Variants of a nanobody against bacterial L-rhamnose mutarotase

Target, L-rhamnose mutarotase: MERVCFTLHVKLDRLDEYVEDHKNVWSEVLEALTRSGWHNYSLFLNRKDGCLITYCEVDDFQKAMDAIAQEEASLRWQAKMVDYFVPVAGKKPADAFERFVEVFHLQ

Starting nanobody, numbered sequentially rather than by an antibody scheme: EVQLVESGGRLVRTGGSLRLSCAASGSSSGVHFLGWFRQAPGKEREVVALIRFSGSLAWHADFVKGRFTISRDNAKNTVYLQMNSLKPEDTAVYYCAAIGVGGVVDYWGQGTQVTVSS

Predicted starting complex, target first:
């Protein structure tokens, strides 16, 4: 089992819409995530700077990513989400996806 | 790192057809989807179509459904946008994009101009 944490950035002028959309995530998306092995999936938003901390637990992150990418509902959800995020133009991809290293865990 | 090069944009008449191509090269690690976006003069860039990086699962925006089709040729590492029944409103610069985790565009192409005349 892997614990995965990374960050994304939501556009400051879209924060309220982003939060509102996540109050009623489509049931078909929730089912697709569950089928794809995603557990304890949480999104934490810092409204001051738009930083979105993404946390999940999976058996194998690459397999979980491959599985969710095959779900049609996930593709439709991604199409809805793509305009919320700060564009990476002029930045390295790593700055847009800062996957963190786990340095401590208490069971 | 992924490099994306679009081609095929040109002037076409209303009702015409056009196929855009996007050649992808370099490392595809972390890429989930490839996509086409467009930006008309004075408007924000908008998503047109997405396709899964491995396989053929595709999505098209409602404003192009039935007219545009995204597809891939895995052997050539190329993504296409077949554009039919073109309208003046489709006039825009079309961008190829590589999309990673969370729906964030990691890489953009330079764009190709499509102009639809009456």
């Amino acid at each position: 089992m892997e614990r995965v944490c990374f960050t994304l950035h939501v556009k400051l002028d879209r924060l309220d819409e982003y939060v509102e959309d996540h109050k009623n995530v489509w049931s078909e998306v929730l089912e697709a995530l569950t089928r794809s092995g995603w557990h304890n999936y949480s999104l934490f938003l810092n409204r001051k700077d738009g930083c979105l901390i993404t946390y999940c637990e999976v058996d194998d992150f690459q397999k979980a990513m491959d599985a969710i990418a095959q779900e049609e509902a996930s593709l439709r959800w991604q199409a809805k989400m793509v305009d919320y995020f700060v564009p990476v133009a002029g930045k390295k991809p790593a700055d847009a996806f800062e996957r963190f290293v786990e340095v401590f865990h208490l069971q | 790192e992924v490099q994306l090069v679009e081609s095929g944009g040109r002037l076409v008449r209303t009702g015409g057809s056009l196929r855009l191509s996007c050649a992808a090269s370099g490392s595809s690690s972390g890429v989930h989807f490839l996509g086409w976006f467009r930006q008309a003069p004075g408007k924000e860039r908008e998503v047109v179509a997405l396709i899964r990086f491995s396989g053929s699962l595709a999505w098209h925006a409602d404003f192009v459904k039935g007219r545009f089709t995204i597809s891939r040729d895995n052997a050539k590492n190329t993504v296409y946008l077949q554009m039919n029944s073109l309208k003046p409103e489709d006039t825009a610069v079309y961008y190829c994009a590589a999309i990673g985790v969370g729906g964030v565009v990691d890489y953009w192409g330079q764009g190709t101009q499509v102009t639809v005349s009456s």

All structures and outcomes here are computed predictions, untested by experiment.

1. Problem. In the binder's CDR3, Gly100 makes no consistent target contact, and Tyr107 rests against target Pro93. What do p.Gly100Ala and p.Tyr107Trp do together? Solution. The modelled interface is essentially unchanged, so the starting sequence remains the working design. Ala100 only grazes target Gln78, and Trp107 meets the same proline, suggesting that the extra bulk finds little use.

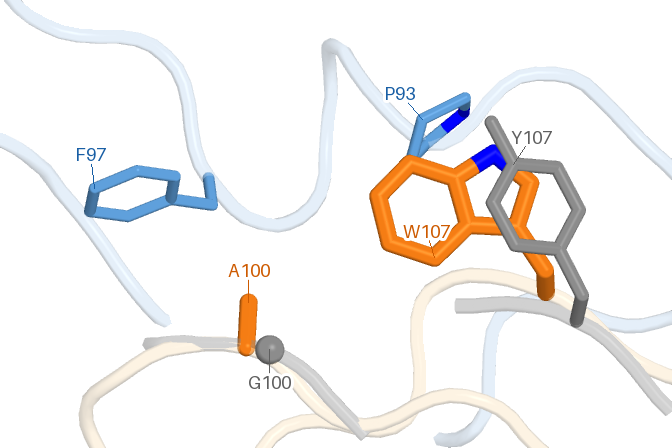
Substitutions p.Gly100Ala and p.Tyr107Trp with target Pro93 and Phe97, showing old side chains in gray, new ones in orange and target residues in blue. Throughout, dashed lines are the polar contacts of just the one model drawn; only those that persist from model to model count as bonds in the text.

2. Problem. What happens when p.Tyr107Phe alone removes the hydroxyl from the binder ring beside target Pro93? Solution. The modelled interface holds level, and Tyr107 stays. Phenylalanine keeps the proline contact, which probably depends on an aromatic face more than on the hydroxyl.

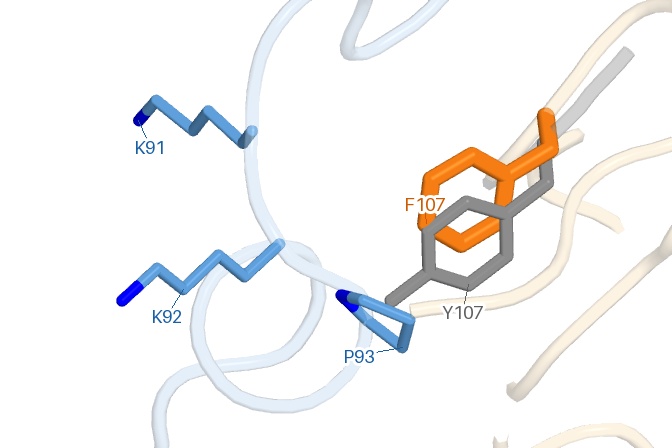
Substitution p.Tyr107Phe with target Lys91, Lys92 and Pro93.

3. Problem. Binder Trp59, in CDR2, lies across Leu75, Arg76 and Ala79 of a target helix. How does p.Trp59Leu fare? Solution. The modelled interface deteriorates, and the variant is dropped. No reliable binding arrangement is predicted, so its contacts cannot be read. Leucine may be too small to replace the broad indole ring.

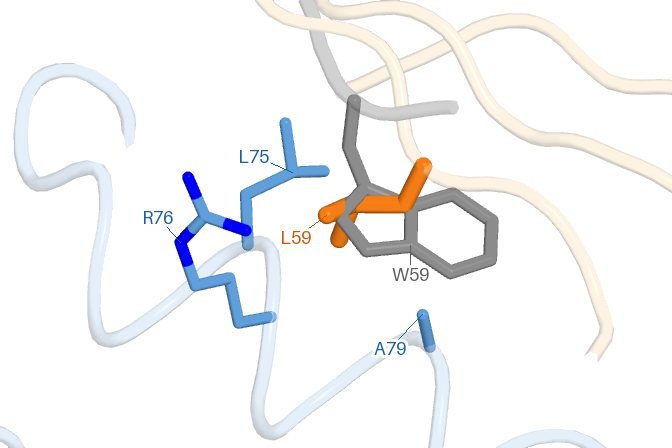
Substitution p.Trp59Leu with target Leu75, Arg76 and Ala79.

4. Problem. Gly102, in the binder's CDR3, has only faint contact with target Leu8, Gln78, Phe85 and Phe97. What follows from p.Gly102Phe? Solution. The modelled interface improves, and Phe102 enters the working design. Its ring settles against target Phe6 and Leu8, both strand residues, and Trp38 in a loop. Filling this hydrophobic space probably outweighs the contact lost between binder Arg52 and target Ala69.

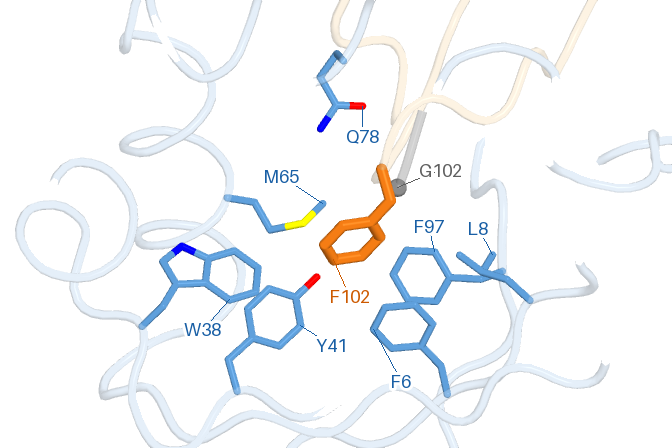
Substitution p.Gly102Phe with target residues including Phe6, Leu8, Trp38 and Phe97.

5. Problem. Binder Ser29, in CDR1, just brushes target Ala94. What is the effect of p.Ser29Leu? Solution. There is no appreciable change in the modelled interface, and serine is retained. Leucine also only brushes Ala94, apparently burying little surface, while binder Tyr107 loses a contact with target Lys92.

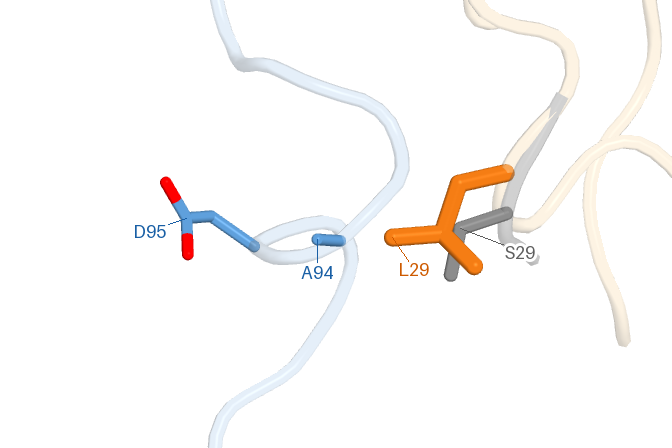
Substitution p.Ser29Leu with target Ala94 and Asp95.

6. Problem. Binder Phe33, in CDR1, contacts target Leu75 and Gln78, while Asp106, in CDR3, forms a salt bridge with target Lys92. How do p.Phe33Tyr and p.Asp106Leu fare together? Solution. The modelled interface improves greatly, and both are carried forward. Tyr33 keeps the old contacts, reaches target Ala69 and hydrogen-bonds to target Ser74. Leu106 trades the salt bridge for nonpolar contact with target Pro93, and binder Tyr107 also parts from Lys92. The added hydrogen bond and the new packing could each help, but their shares cannot be separated.

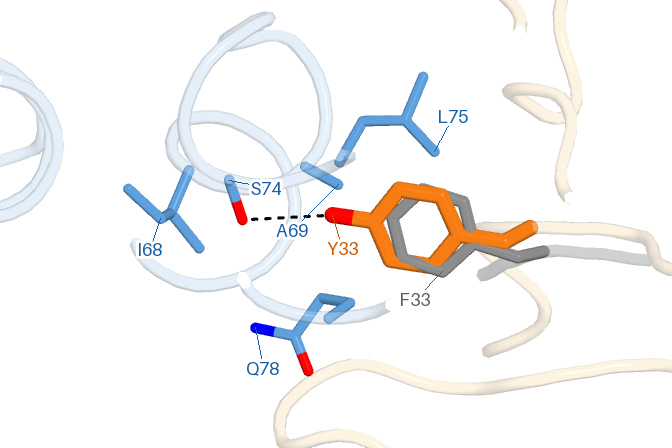
Substitution p.Phe33Tyr with target Ile68, Ala69, Ser74, Leu75 and Gln78.

7. Problem. Binder Arg52, in CDR2, lies against target Gln70 and hydrogen-bonds to its backbone. The backbone of Gly103, in CDR3, hydrogen-bonds to target Gln78. What comes of p.Arg52Asn with p.Gly103Leu? Solution. With this pair the modelled interface deteriorates, and neither is kept. Asn52 hydrogen-bonds to target Gln70 and the Ala69 backbone, while Leu103 contacts target Gln78 and Val82 without glycine's bond. Binder Tyr33 switches its hydrogen bond from target Ser74 to Gln78, and binder Leu57 gains target Gln70 and Glu71. Disturbed bonding around Gln78 may cost more than the new contacts return, though neither substitution is isolated.

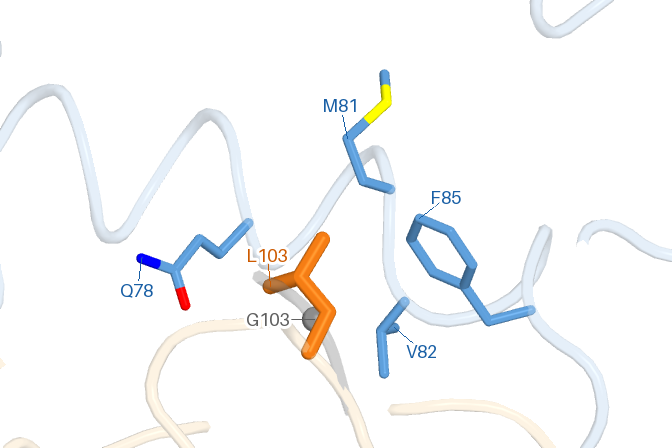
Substitution p.Gly103Leu with target Gln78, Met81, Val82 and Phe85.

8. Problem. Binder Trp59 covers target Leu75, Arg76 and Ala79, and binder Leu106 meets target Pro93. What results from p.Trp59Lys plus p.Leu106Trp? Solution. The modelled interface deteriorates sharply, so the working design stands. Lys59 keeps Leu75 and Ala79 but loses Arg76, and Trp106 leaves Pro93 for target Ala96 and Phe97. Replacing a ring with a positive charge near arginine is plausibly costly, although bulk at 106 may contribute.

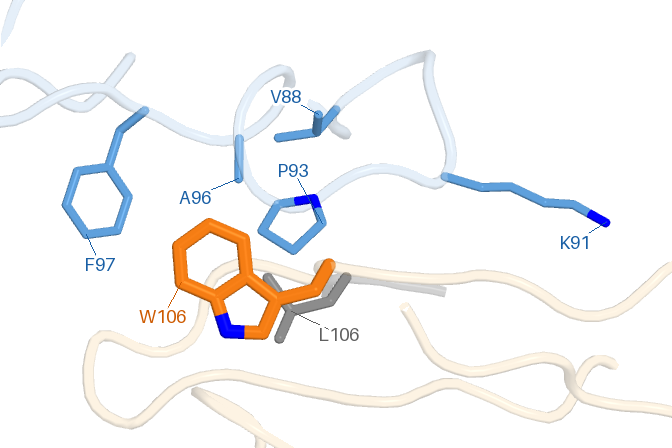
Substitution p.Leu106Trp with target residues including Pro93, Ala96 and Phe97.

9. Problem. Binder Ala58, in CDR2, skims target Leu75, and binder Gly103 has its backbone bond to target Gln78. What do p.Ala58Val and p.Gly103Phe bring? Solution. Both are set aside because the modelled interface deteriorates. Val58 still only skims Leu75, whereas Phe103 leans on target Trp77, Gln78 and Met81 and loses the hydrogen bond. As with Leu103, a side chain may prevent the backbone's close approach, but the accompanying substitution again leaves the cause uncertain.

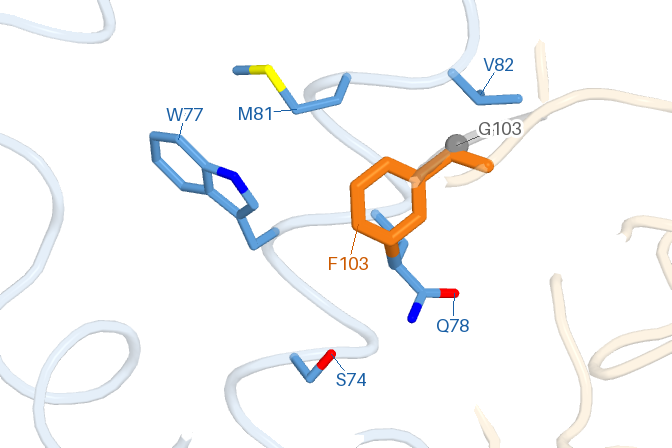
Substitution p.Gly103Phe with target residues including Trp77, Gln78 and Met81.

10. Problem. Binder Arg52 still touches target Gln70 and bonds to its backbone. How does p.Arg52Thr compare? Solution. The modelled interface improves, and Thr52 joins the working design. Threonine scarcely reaches target Ala69, while binder Val104 gains contact with target Phe85. The local contacts do not explain the result; perhaps removing a long, charged side chain lets the binder seat better elsewhere.

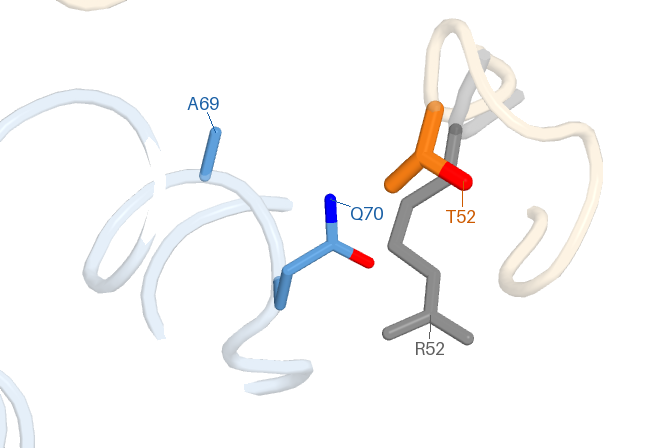
Substitution p.Arg52Thr with target Ala69 and Gln70.

11. Problem. Binder Ser29 now makes glancing contact with target Pro93. What does p.Ser29Phe do? Solution. It leaves the modelled interface much as it was and is not adopted. The ring only grazes target Gln62, probably too lightly to matter.

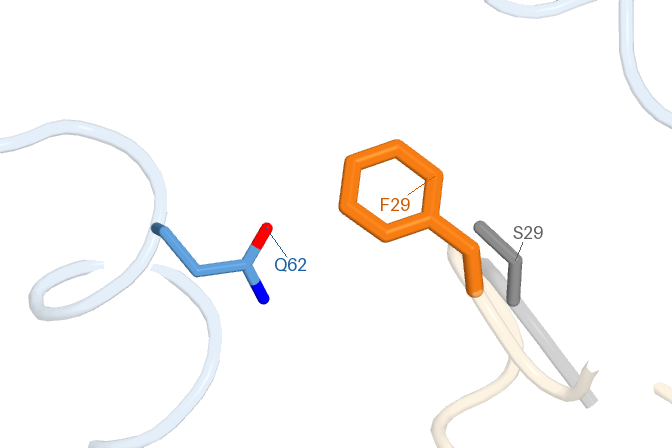
Substitution p.Ser29Phe with target Gln62.

12. Problem. What if p.Ser29Met replaces that same binder serine near target Pro93 with a long, flexible side chain? Solution. The modelled interface is again about the same, and Ser29 remains. Methionine finds no lasting target partner. Together with leucine and phenylalanine, it suggests that this position offers little hydrophobic surface to cover.

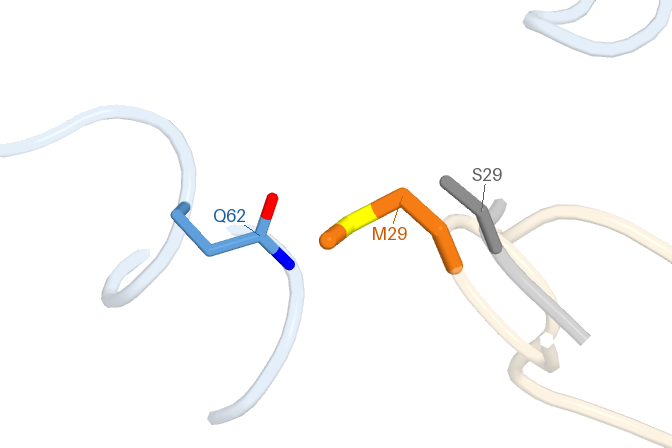
Substitution p.Ser29Met with target Gln62.

13. Problem. With binder Trp59 spanning target Leu75, Arg76 and Ala79, what is the effect of p.Trp59Met? Solution. Here the modelled interface deteriorates, and tryptophan stays. Met59 holds Leu75 and Ala79 but not Arg76, and the binder's framework Val47 loses target Val82. Hydrophobicity alone seems insufficient without the ring's breadth.

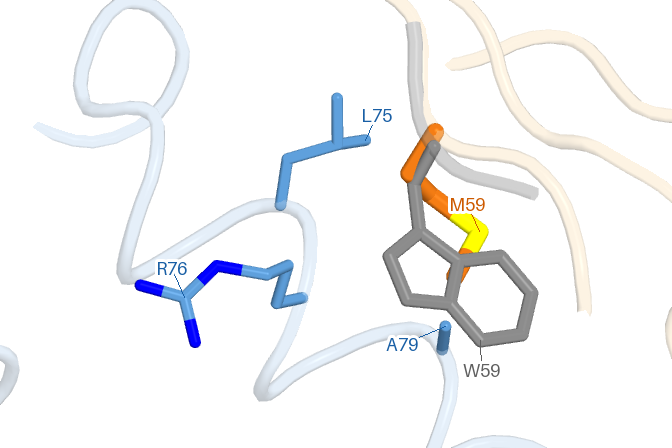
Substitution p.Trp59Met with target Leu75, Arg76 and Ala79.

14. Problem. In the binder's CDR2, Ser54 lightly touches target Gln70, and Trp59 covers target Leu75, Arg76 and Ala79. How does p.Ser54Leu with p.Trp59Glu fare? Solution. The modelled interface deteriorates, and the pair is discarded. Leu54 makes no stable target contact, while Glu59 retains Leu75 and Arg76 but loses Ala79. A charge complementary to arginine apparently cannot replace the indole's coverage, though Leu54 may share the cost.

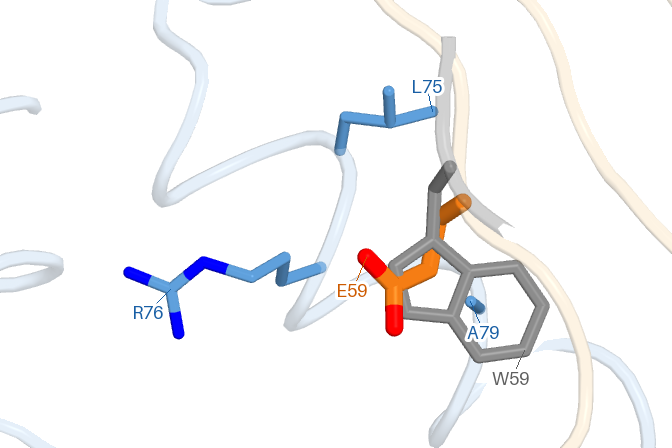
Substitution p.Trp59Glu with target Leu75, Arg76 and Ala79.

15. Problem. Binder Leu57, in CDR2, sits against target Glu72. What follows from p.Leu57Tyr? Solution. The modelled interface holds roughly steady, so leucine is kept. Tyr57 meets the same glutamate, binder Thr52 gains target Leu75, and binder Val104 loses target Leu8. These shifts may offset one another.

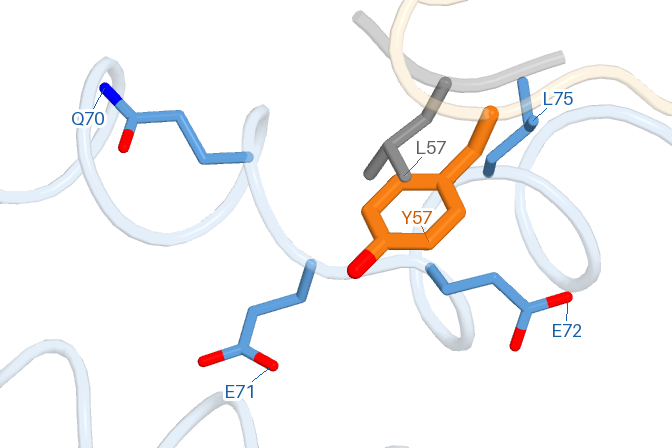
Substitution p.Leu57Tyr with target Gln70, Glu71, Glu72 and Leu75.

16. Problem. Binder Gly30, in CDR1, hardly reaches target Pro93, and Gly100, in CDR3, has no regular target partner. What do p.Gly30Tyr and p.Gly100Asn do together? Solution. The modelled interface improves, and both enter the working design. Tyr30 lies against target Met65 and Phe97, while Asn100 only brushes Phe97. Binder Ser29 gains hydrogen bonding to target Gln62 through backbone and side chain, binder Val101 gains target Ile68, and binder Phe102 loses target Leu8. Tyrosine's coverage of nonpolar surface is a plausible cause, but Asn100 could also help by shaping CDR3.

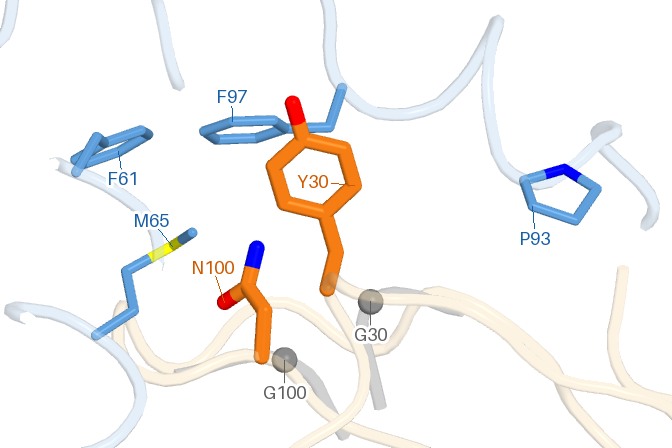
Substitutions p.Gly30Tyr and p.Gly100Asn with target Phe61, Met65, Pro93 and Phe97.

The best design overall carries p.Gly30Tyr, p.Phe33Tyr, p.Arg52Thr, p.Gly100Asn, p.Gly102Phe and p.Asp106Leu. Its modelled interface is greatly improved over the start and is predicted with confidence.

Final sequence: EVQLVESGGRLVRTGGSLRLSCAASGSSSYVHYLGWFRQAPGKEREVVALITFSGSLAWHADFVKGRFTISRDNAKNTVYLQMNSLKPEDTAVYYCAAINVFGVVLYWGQGTQVTVSS

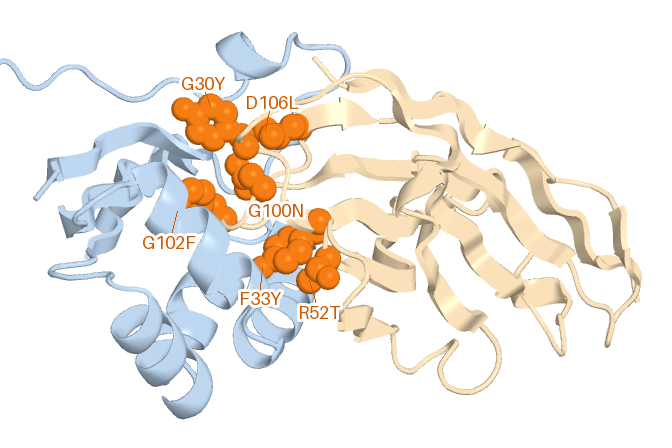
The whole final complex, with the target in pale blue, the binder in pale orange and side chains that differ from the start as orange spheres.

The predictions favor aromatic side chains where the target offers broad nonpolar surface. Binder Phe102 ends up among target Phe6, Trp38, Phe61 and Phe97, and binder Trp59 spans the target helix at Leu75, Arg76 and Ala79. Binder Tyr33 combines packing with a hydrogen bond to target Ser74, and binder Tyr30 covers target Met65 and Phe97, although these tyrosines are tested only alongside Leu106 and Asn100, respectively. Further nonpolar support comes from binder Phe37 and Val47 at target Val82, and from a ring at binder position 107 against target Pro93.

Elsewhere the predictions favor small binder residues: threonine over arginine at 52, and probably glycine at 103, preserving its backbone bond to target Gln78. They argue against replacing Trp59 with an aliphatic or charged residue and, less certainly, against bulk at 103. Larger hydrophobic side chains at 29, tyrosine at 57 and other rings at 107 bring no evident predicted gain. Added size seems to pay where it covers nonpolar target surface while leaving the hydrogen bonds to Ser74 and Gln78 intact.